# Side chains at the interface of a serine acetyltransferase minibinder

The surface our binder covers on serine acetyltransferase is built from short strands and the loops between them. It offers exposed isoleucines and a phenylalanine, polar side chains and backbone groups available for hydrogen bonds, and several lysines.

The target sequence: MSIRYFKDDLAFSAQTNRSIILLKHALVSHTIHLTFLFRAGQSLCKIPYLGVVARIIIEYLIRVIYSSDISCRAKIGPGLSIVHGHDIVIGADVVIGRNTKIFNGVTFGNKDISQTSFGNQPTVGDGCIFCTGAKVLGPVKIGNNVIVGANSVLLQDCDDHDIVAGVPAKFIKKSKL

The starting minibinder, 63 residues long: GEEEMEREAYLIASLGAGDPEQALYVADQMYADDEEGESEEEARRRRERMRRMALAVIRRQQQ

Predicted complex (target, then binder):
Amino acid sequence: MSIRYFKDDLAFSAQTNRSIILLKHALVSHTIHLTFLFRAGQSLCKIPYLGVVARIIIEYLIRVIYSSDISCRAKIGPGLSIVHGHDIVIGADVVIGRNTKIFNGVTFGNKDISQTSFGNQPTVGDGCIFCTGAKVLGPVKIGNNVIVGANSVLLQDCDDHDIVAGVPAKFIKKSKL
Amino acid sequence: GEEEMEREAYLIASLGAGDPEQALYVADQMYADDEEGESEEEARRRRERMRRMALAVIRRQQQ
Repeated sequence: MSIRYFKDDLAFSAQTNRSIILLKHALVSHTIHLTFLFRAGQSLCKIPYLGVVARIIIEYLIRVIYSSDISCRAKIGPGLSIVHGHDIVIGADVVIGRNTKIFNGVTFGNKDISQTSFGNQPTVGDGCIFCTGAKVLGPVKIGNNVIVGANSVLLQDCDDHDIVAGVPAKFIKKSKL
Repeated sequence: GEEEMEREAYLIASLGAGDPEQALYVADQMYADDEEGESEEEARRRRERMRRMALAVIRRQQQ
């Protein structure tokens, strides 16, 4: 159930397992509240008929409260950490692995706006960082532990540990050199 | 060397658009693994130095 991933989201965002810090973070962090709403929406989405209504309501709340268009149908592994939770776009066919950091203004969506979402959106591995304003567009495959630099437009596949940036984004180097 | 570390600090700052919080997360991931032959304490000091250098670059660019 997607709601159980919230514990991992909280721990990854807080960078600790200390109960008192986790409690403080859960109570005051707006981005943790956004993450909770997303996970609740994913879990409620599994209820026949009523799940669709719940999903629509939650996605609307996310749009109004956080100025973000995040589909609860996206597949996002445990350890989601959203930092500066606004202007985020995540399409319904997006797949993202574990322990991902997403800053404000990040988009995962179609390269061509005329295309449907199915089969035309990104697949991302584990441990990636998407810096402020990064756009990941089209059916690109992104490996593990990739860093996408701020305000970059990524239109091609990335291998594990790649650091990419620019418009269009290009390989800069591997992490850990 | 020191020149390479300085170049890396500018890269980290650029990747995070001059945001200190992003720079710290980027630096931590770029240097998560230890270098060959490095003790755990040496690795920790290297990572902390990179964080400080990246923040220093950001502060200079905001002047």

The binder meets this surface with its first two helices. We compare each mutant with the template, meaning the best design so far. All structures and binding effects here are computed, and none is measured.

## E8H+L15H

Is binding impaired by E8H+L15H? Yes, it is predicted to be severely impaired.

In the template's first helix, E8 forms a salt bridge with target K173, while L15 rests against target G149 and I163 and shares a backbone hydrogen bond with A150. The mutant cannot be placed reliably on the target. Histidine is neither acidic like glutamate nor as greasy as leucine, so either change could be responsible.

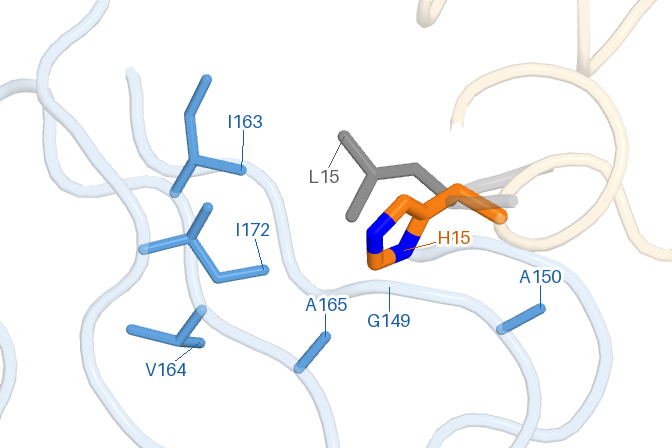
L15H near target G149, A150 and I163, with the old side chain gray, the new one orange and target residues blue. Only one of the repeated predictions is pictured each time, with dashes for its possible hydrogen bonds; some don't hold up in repeat predictions, and the text doesn't count them.

## Q22Y

Is the Q22Y mutant a weaker or stronger partner for the target? Much weaker, the prediction says.

Q22, in the binder's second helix, lies against target F103 and T132 and hydrogen-bonds to both the side chain and backbone of T132. With tyrosine, no convincing complex emerges. A bulky ring probably cannot reproduce the bonds of glutamine's compact amide.

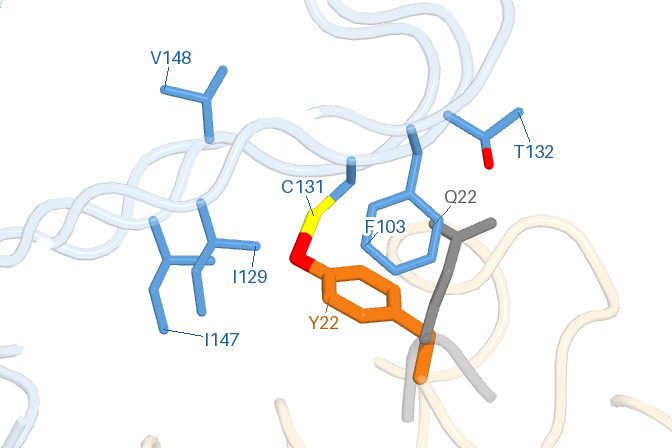
Q22Y beside target F103, C131 and T132.

## E8D

Can you tell me whether the E8D mutant binds less or more avidly than the template? Far more avidly, as modelled.

Aspartate keeps the salt bridge to target K173 with a side chain one carbon shorter. A helical turn away, binder E4 gains bridges to target K173 and K176. The shorter acid may let both binder residues share the lysines. E8D enters the template.

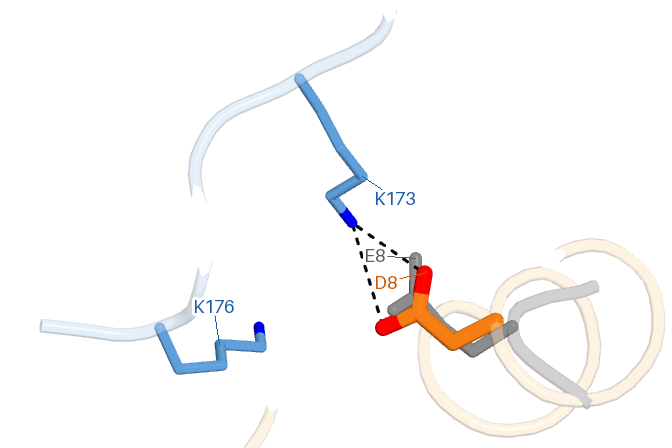
E8D with target K173 and K176.

## Q22K+M30F

Is this binder improved by Q22K+M30F? It appears not; predicted binding worsens sharply.

Both changes fall in the second helix. One removes the amide that bonds to target T132, and the other replaces a flexible methionine against target I163 with a rigid ring. The mutant has no dependable bound arrangement, and we cannot divide the blame.

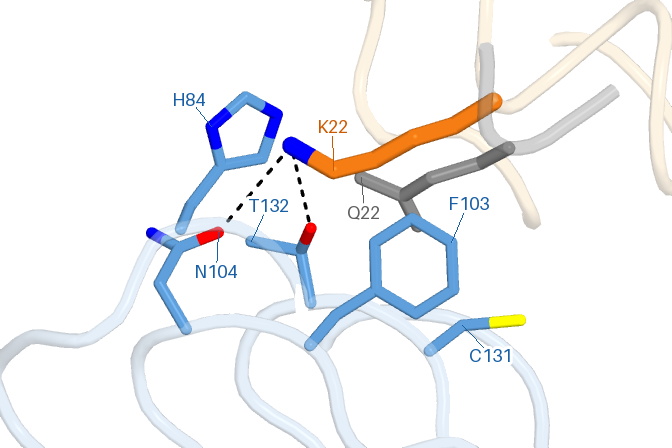
Q22K near target F103, N104 and T132.

## D8Y

Does D8Y impair binding? Yes, the computed loss is large.

Binder D8 pairs with target K173, whereas tyrosine is uncharged and much bigger. Where this mutant would sit is unclear, but losing the acid is a plausible cause: glutamate and aspartate both support a defined complex, and the mutants carrying histidine or tyrosine here do not.

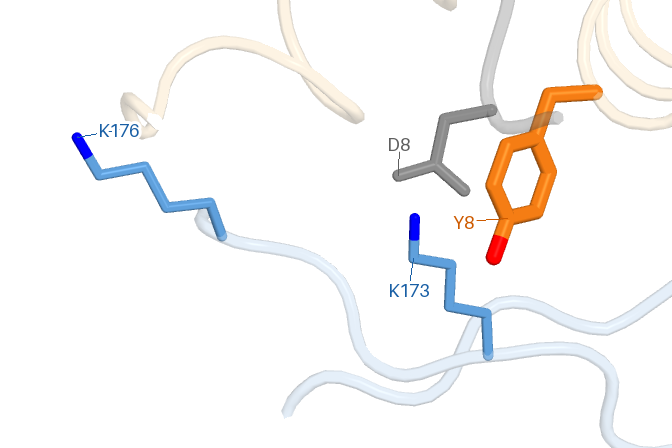
D8Y with target K173 and K176.

## D34P

Does D34P make a weaker or stronger partner? Apparently neither, going by the prediction.

D34 sits in the binder loop after the second helix and only grazes target L177. Proline makes no lasting contact, so there seems little to lose or gain. The template stays as it is.

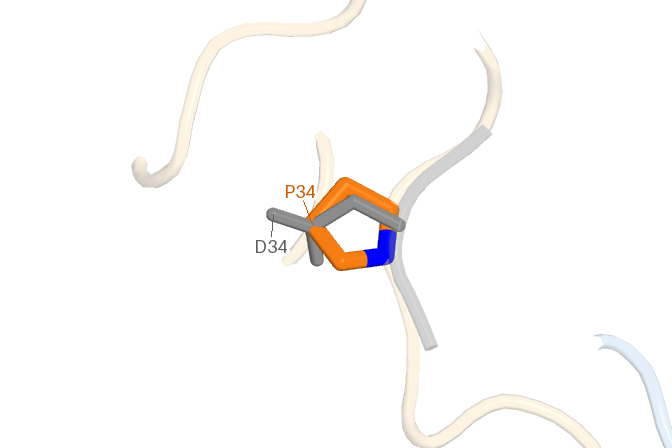
D34P, with no target residue close enough to be drawn.

## M30Q

Would you say the M30Q mutant binds less or more avidly than the template? Far less avidly, by computation.

Binder M30 leans on target I163 and shares a backbone hydrogen bond with K176. Glutamine still bonds to that backbone, but leaves I163 for target S175 and K176. Although binder Y25 picks up target I129, V26 loses target I147 and E4 loses its salt bridges. Trading a nonpolar contact for a polar side chain seems to unsettle both helices.

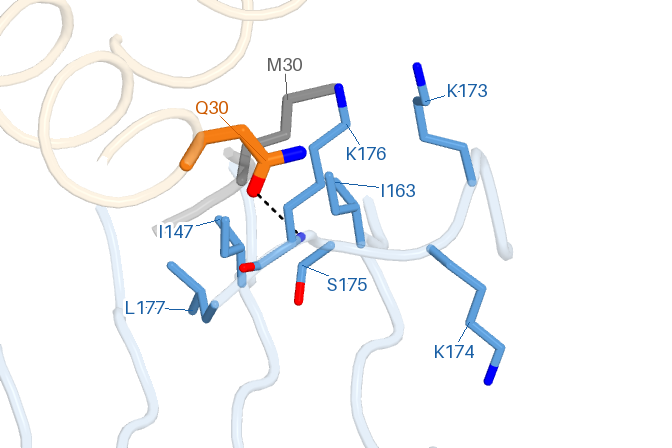
M30Q among target I163, S175 and K176.

## L11Y+M30D

Does L11Y+M30D improve the binder? It appears not; modelled binding is much worse.

In the template, L11 of the first helix nestles against target I172 and K173, and M30 covers target I163. The mutant finds no trustworthy placement. Tyrosine may crowd the first site, or aspartate may suit the second poorly, and this pair cannot tell us which.

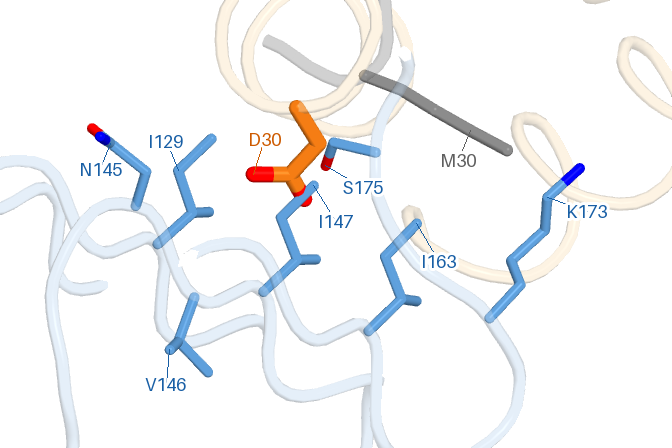
M30D, laid onto the earlier design's pose, near target I147, I163 and K173.

## Y25A+D34P

Is binding impaired by Y25A+D34P? Not at all; it is predicted to be enhanced.

Y25 in the binder's second helix lies against target K101 and F103, and the much smaller alanine still reaches both. Binder E21 also gains a contact with target V83, while P34 has no steady partner. Since D34P alone makes no difference, Y25A probably supplies the gain, perhaps by letting the helix settle closer. Both changes join the template.

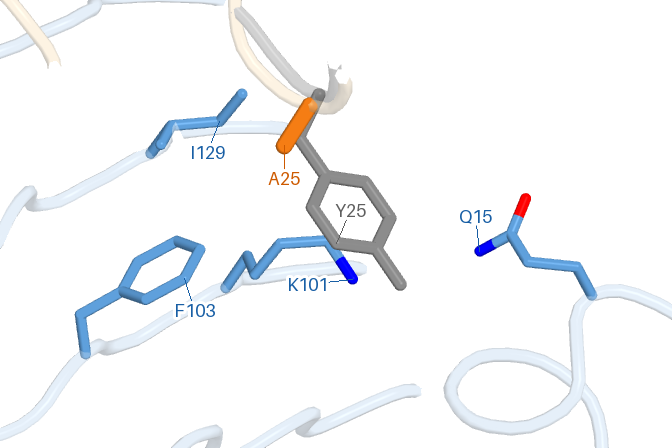
Y25A facing target K101, F103 and I129.

## G16A+V26I

Is the G16A+V26I mutant a weaker or stronger partner? Apparently neither; computed binding is about the same.

Position 16 of the binder's first helix only brushes target A150, before and after. In the second helix, I26 keeps valine's contact with target I147 and adds C131, which binder Q22 now touches too. Extra contacts need not mean a better design, and neither change is kept.

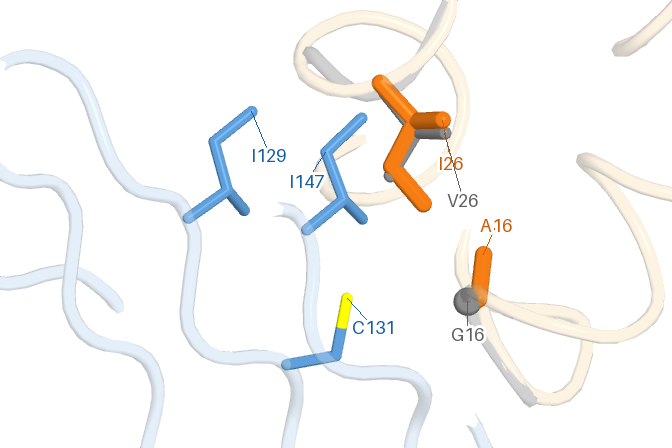
V26I and G16A, with target I129, C131 and I147.

## Q22Y in the template carrying A25

May I ask whether Q22Y now makes the binder hold on less or more avidly? Far less avidly, in the model.

Binder Q22 still has its hydrogen bonds to target T132 and its contact with F103, and tyrosine again leaves the complex unresolved. Removing the nearby ring at binder position 25 does not rescue it, which suggests that the amide's own fit matters.

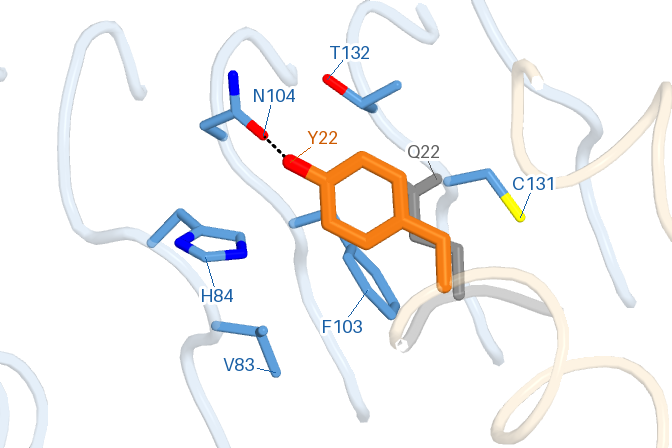
Q22Y near target H84, F103 and T132.

## D19L+D33F

Is the binder improved by D19L+D33F? It appears not; predicted binding worsens.

These acids sit in binder loops, D19 just within reach of target H84 and D33 of target K176. Leucine instead skims target T132, phenylalanine settles against L177, and binder Q22 adds target C131. The contacts do not explain the loss, though removing negative charge near a lysine-bearing surface may contribute.

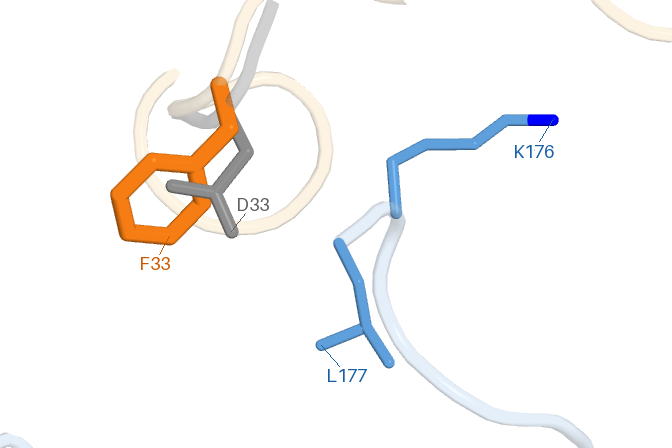
D33F beside target K176 and L177.

## A17L

Does binding suffer with A17L? Yes, it is expected to weaken.

A17, in the loop between the binder's first two helices, hardly meets target A150, whereas leucine makes full contact. Nothing in that accounts for the decline. Perhaps the turn accommodates a small residue more comfortably.

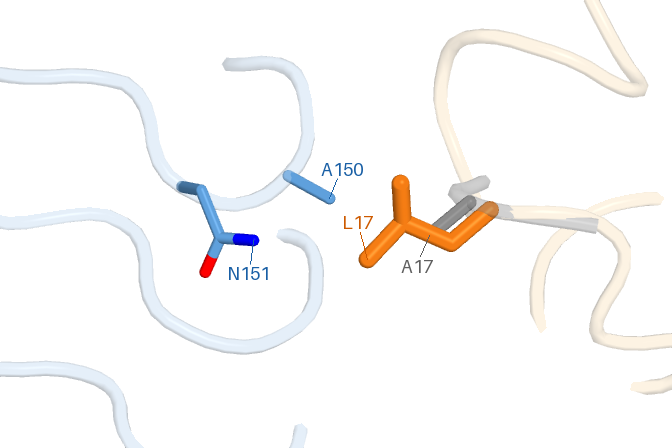
A17L next to target A150 and N151.

## L15W+D33Y

Does L15W+D33Y give a weaker or stronger partner? A much weaker one, it appears from the model.

Tryptophan keeps leucine's contacts and extends to target I172, tyrosine meets target L177, and binder D19 gains a hydrogen bond to target H84. But look at the cost: binder L11 loses target I172 and K173, and binder A25 loses target F103. The large indole may displace L11 and tilt the binder, although D33Y could share the blame.

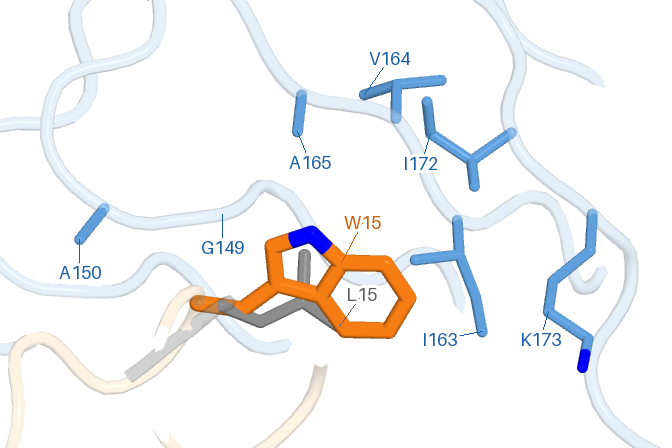
L15W among target G149, I163 and I172.

## Q29K+D33Q

Can you tell me whether the Q29K+D33Q mutant binds less or more avidly than the template? More avidly, as predicted.

Q29 in the binder's second helix hydrogen-bonds to the backbone of target G127 and N145. Lysine keeps the G127 bond, bonds to the side chain of N145, and still lies across target I129 and I147. Its long carbon stem and donor tip seem suited to this mixed patch. In the binder loop, Q33 rests against target L177, where aspartate only brushes K176. Either change may supply the gain, and both enter the template.

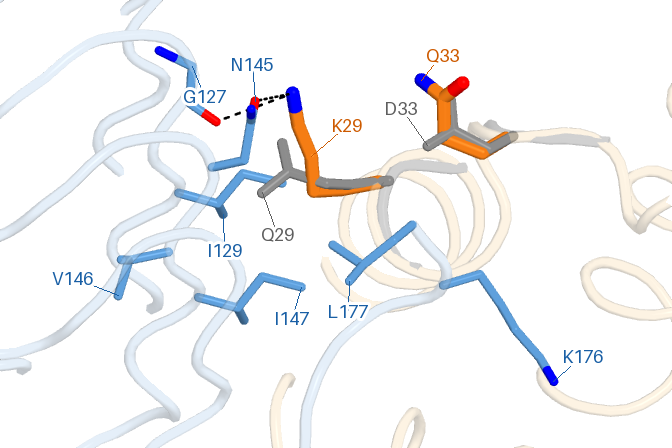
Q29K and D33Q with target G127, I129, N145, I147 and L177.

## E4D+M30D

Is this binder improved by E4D+M30D? It appears not; computed binding declines.

Shortening E4 in the binder's first helix costs its bridges to target K173 and K176, presumably for lack of reach. D30 retains the contact with target I163 and the backbone bond to K176, and adds S175 and a bridge to K173. These additions evidently do not make up for the lost bridges, the lost methionine, or both.

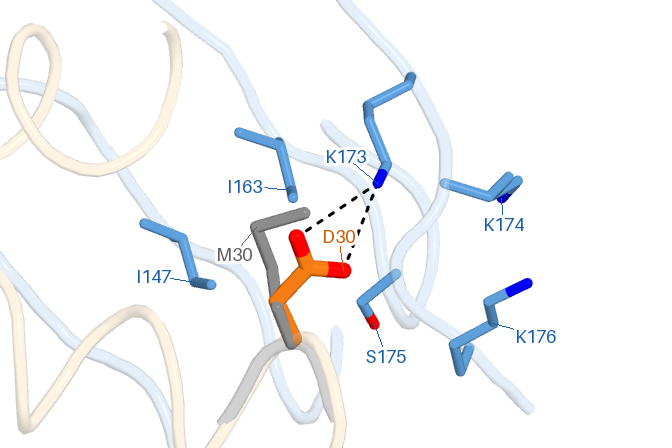
M30D near target I163, K173 and S175.

## K29E

Is binding impaired by K29E? Yes, the prediction is that it is.

Glutamate still lies across target I129 and I147 and hydrogen-bonds to N145, but the bond to the G127 backbone disappears. Lysine and glutamine can both donate a hydrogen to a backbone carbonyl. A carboxylate cannot, which probably explains the setback.

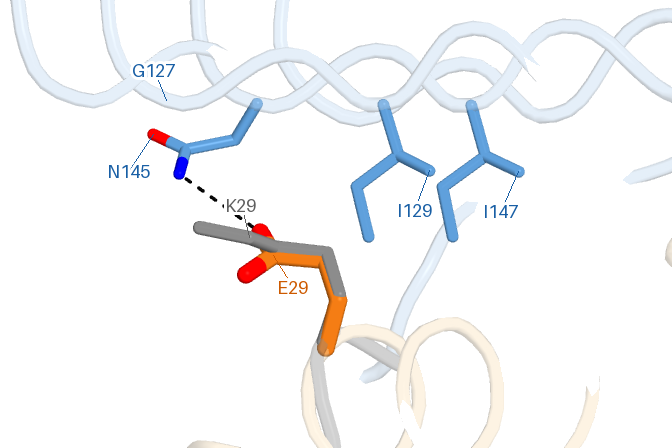
K29E with target G127, I129, N145 and I147.

## The design carrying E8D+Y25A+Q29K+D33Q+D34P

This combination ranks best overall. It is predicted to bind far better than the starting design, with a confidently modelled interface.

Its sequence: GEEEMERDAYLIASLGAGDPEQALAVADKMYAQPEEGESEEEARRRRERMRRMALAVIRRQQQ

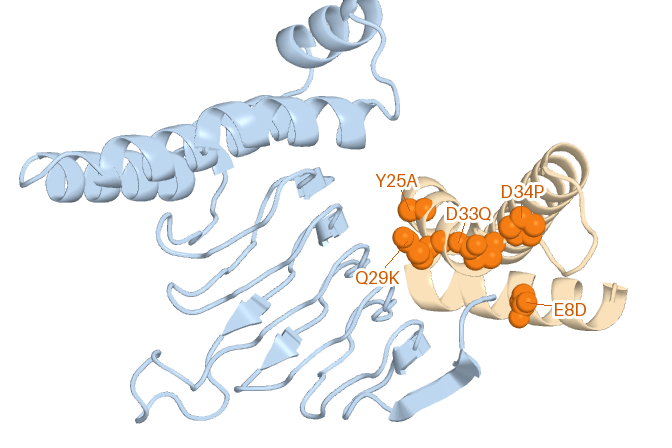
The whole final complex, with the target pale blue, the binder pale orange and side chains that differ from the start as orange spheres.

## What does this target want from a binder?

On the binder's first helix, the predictions favor acids of the appropriate length: glutamate at 4 to reach target K173 and K176, and aspartate at 8 to pair with K173. Leucines at 11 and 15 cover the nonpolar patch around target I172 and I163.

On the second helix, they favor glutamine at 22 for target T132, a small residue at 25 against K101 and F103, a long hydrogen-bond donor at 29 for G127 and N145, and methionine at 30 against I163. Binder E21 adds a hydrogen bond to target H84, and either valine or isoleucine at 26 appears to serve against target I147.

The predictions argue against tyrosine at binder positions 8 and 22, leucine at 17, an acid at 29 and glutamine at 30. Aromatic residues at 11, 15, 30 and 33 also look unpromising, although they appear only in paired changes. Judge a larger side chain by what its neighbors lose as well as by what it touches, because on this surface added contact often brings no predicted gain.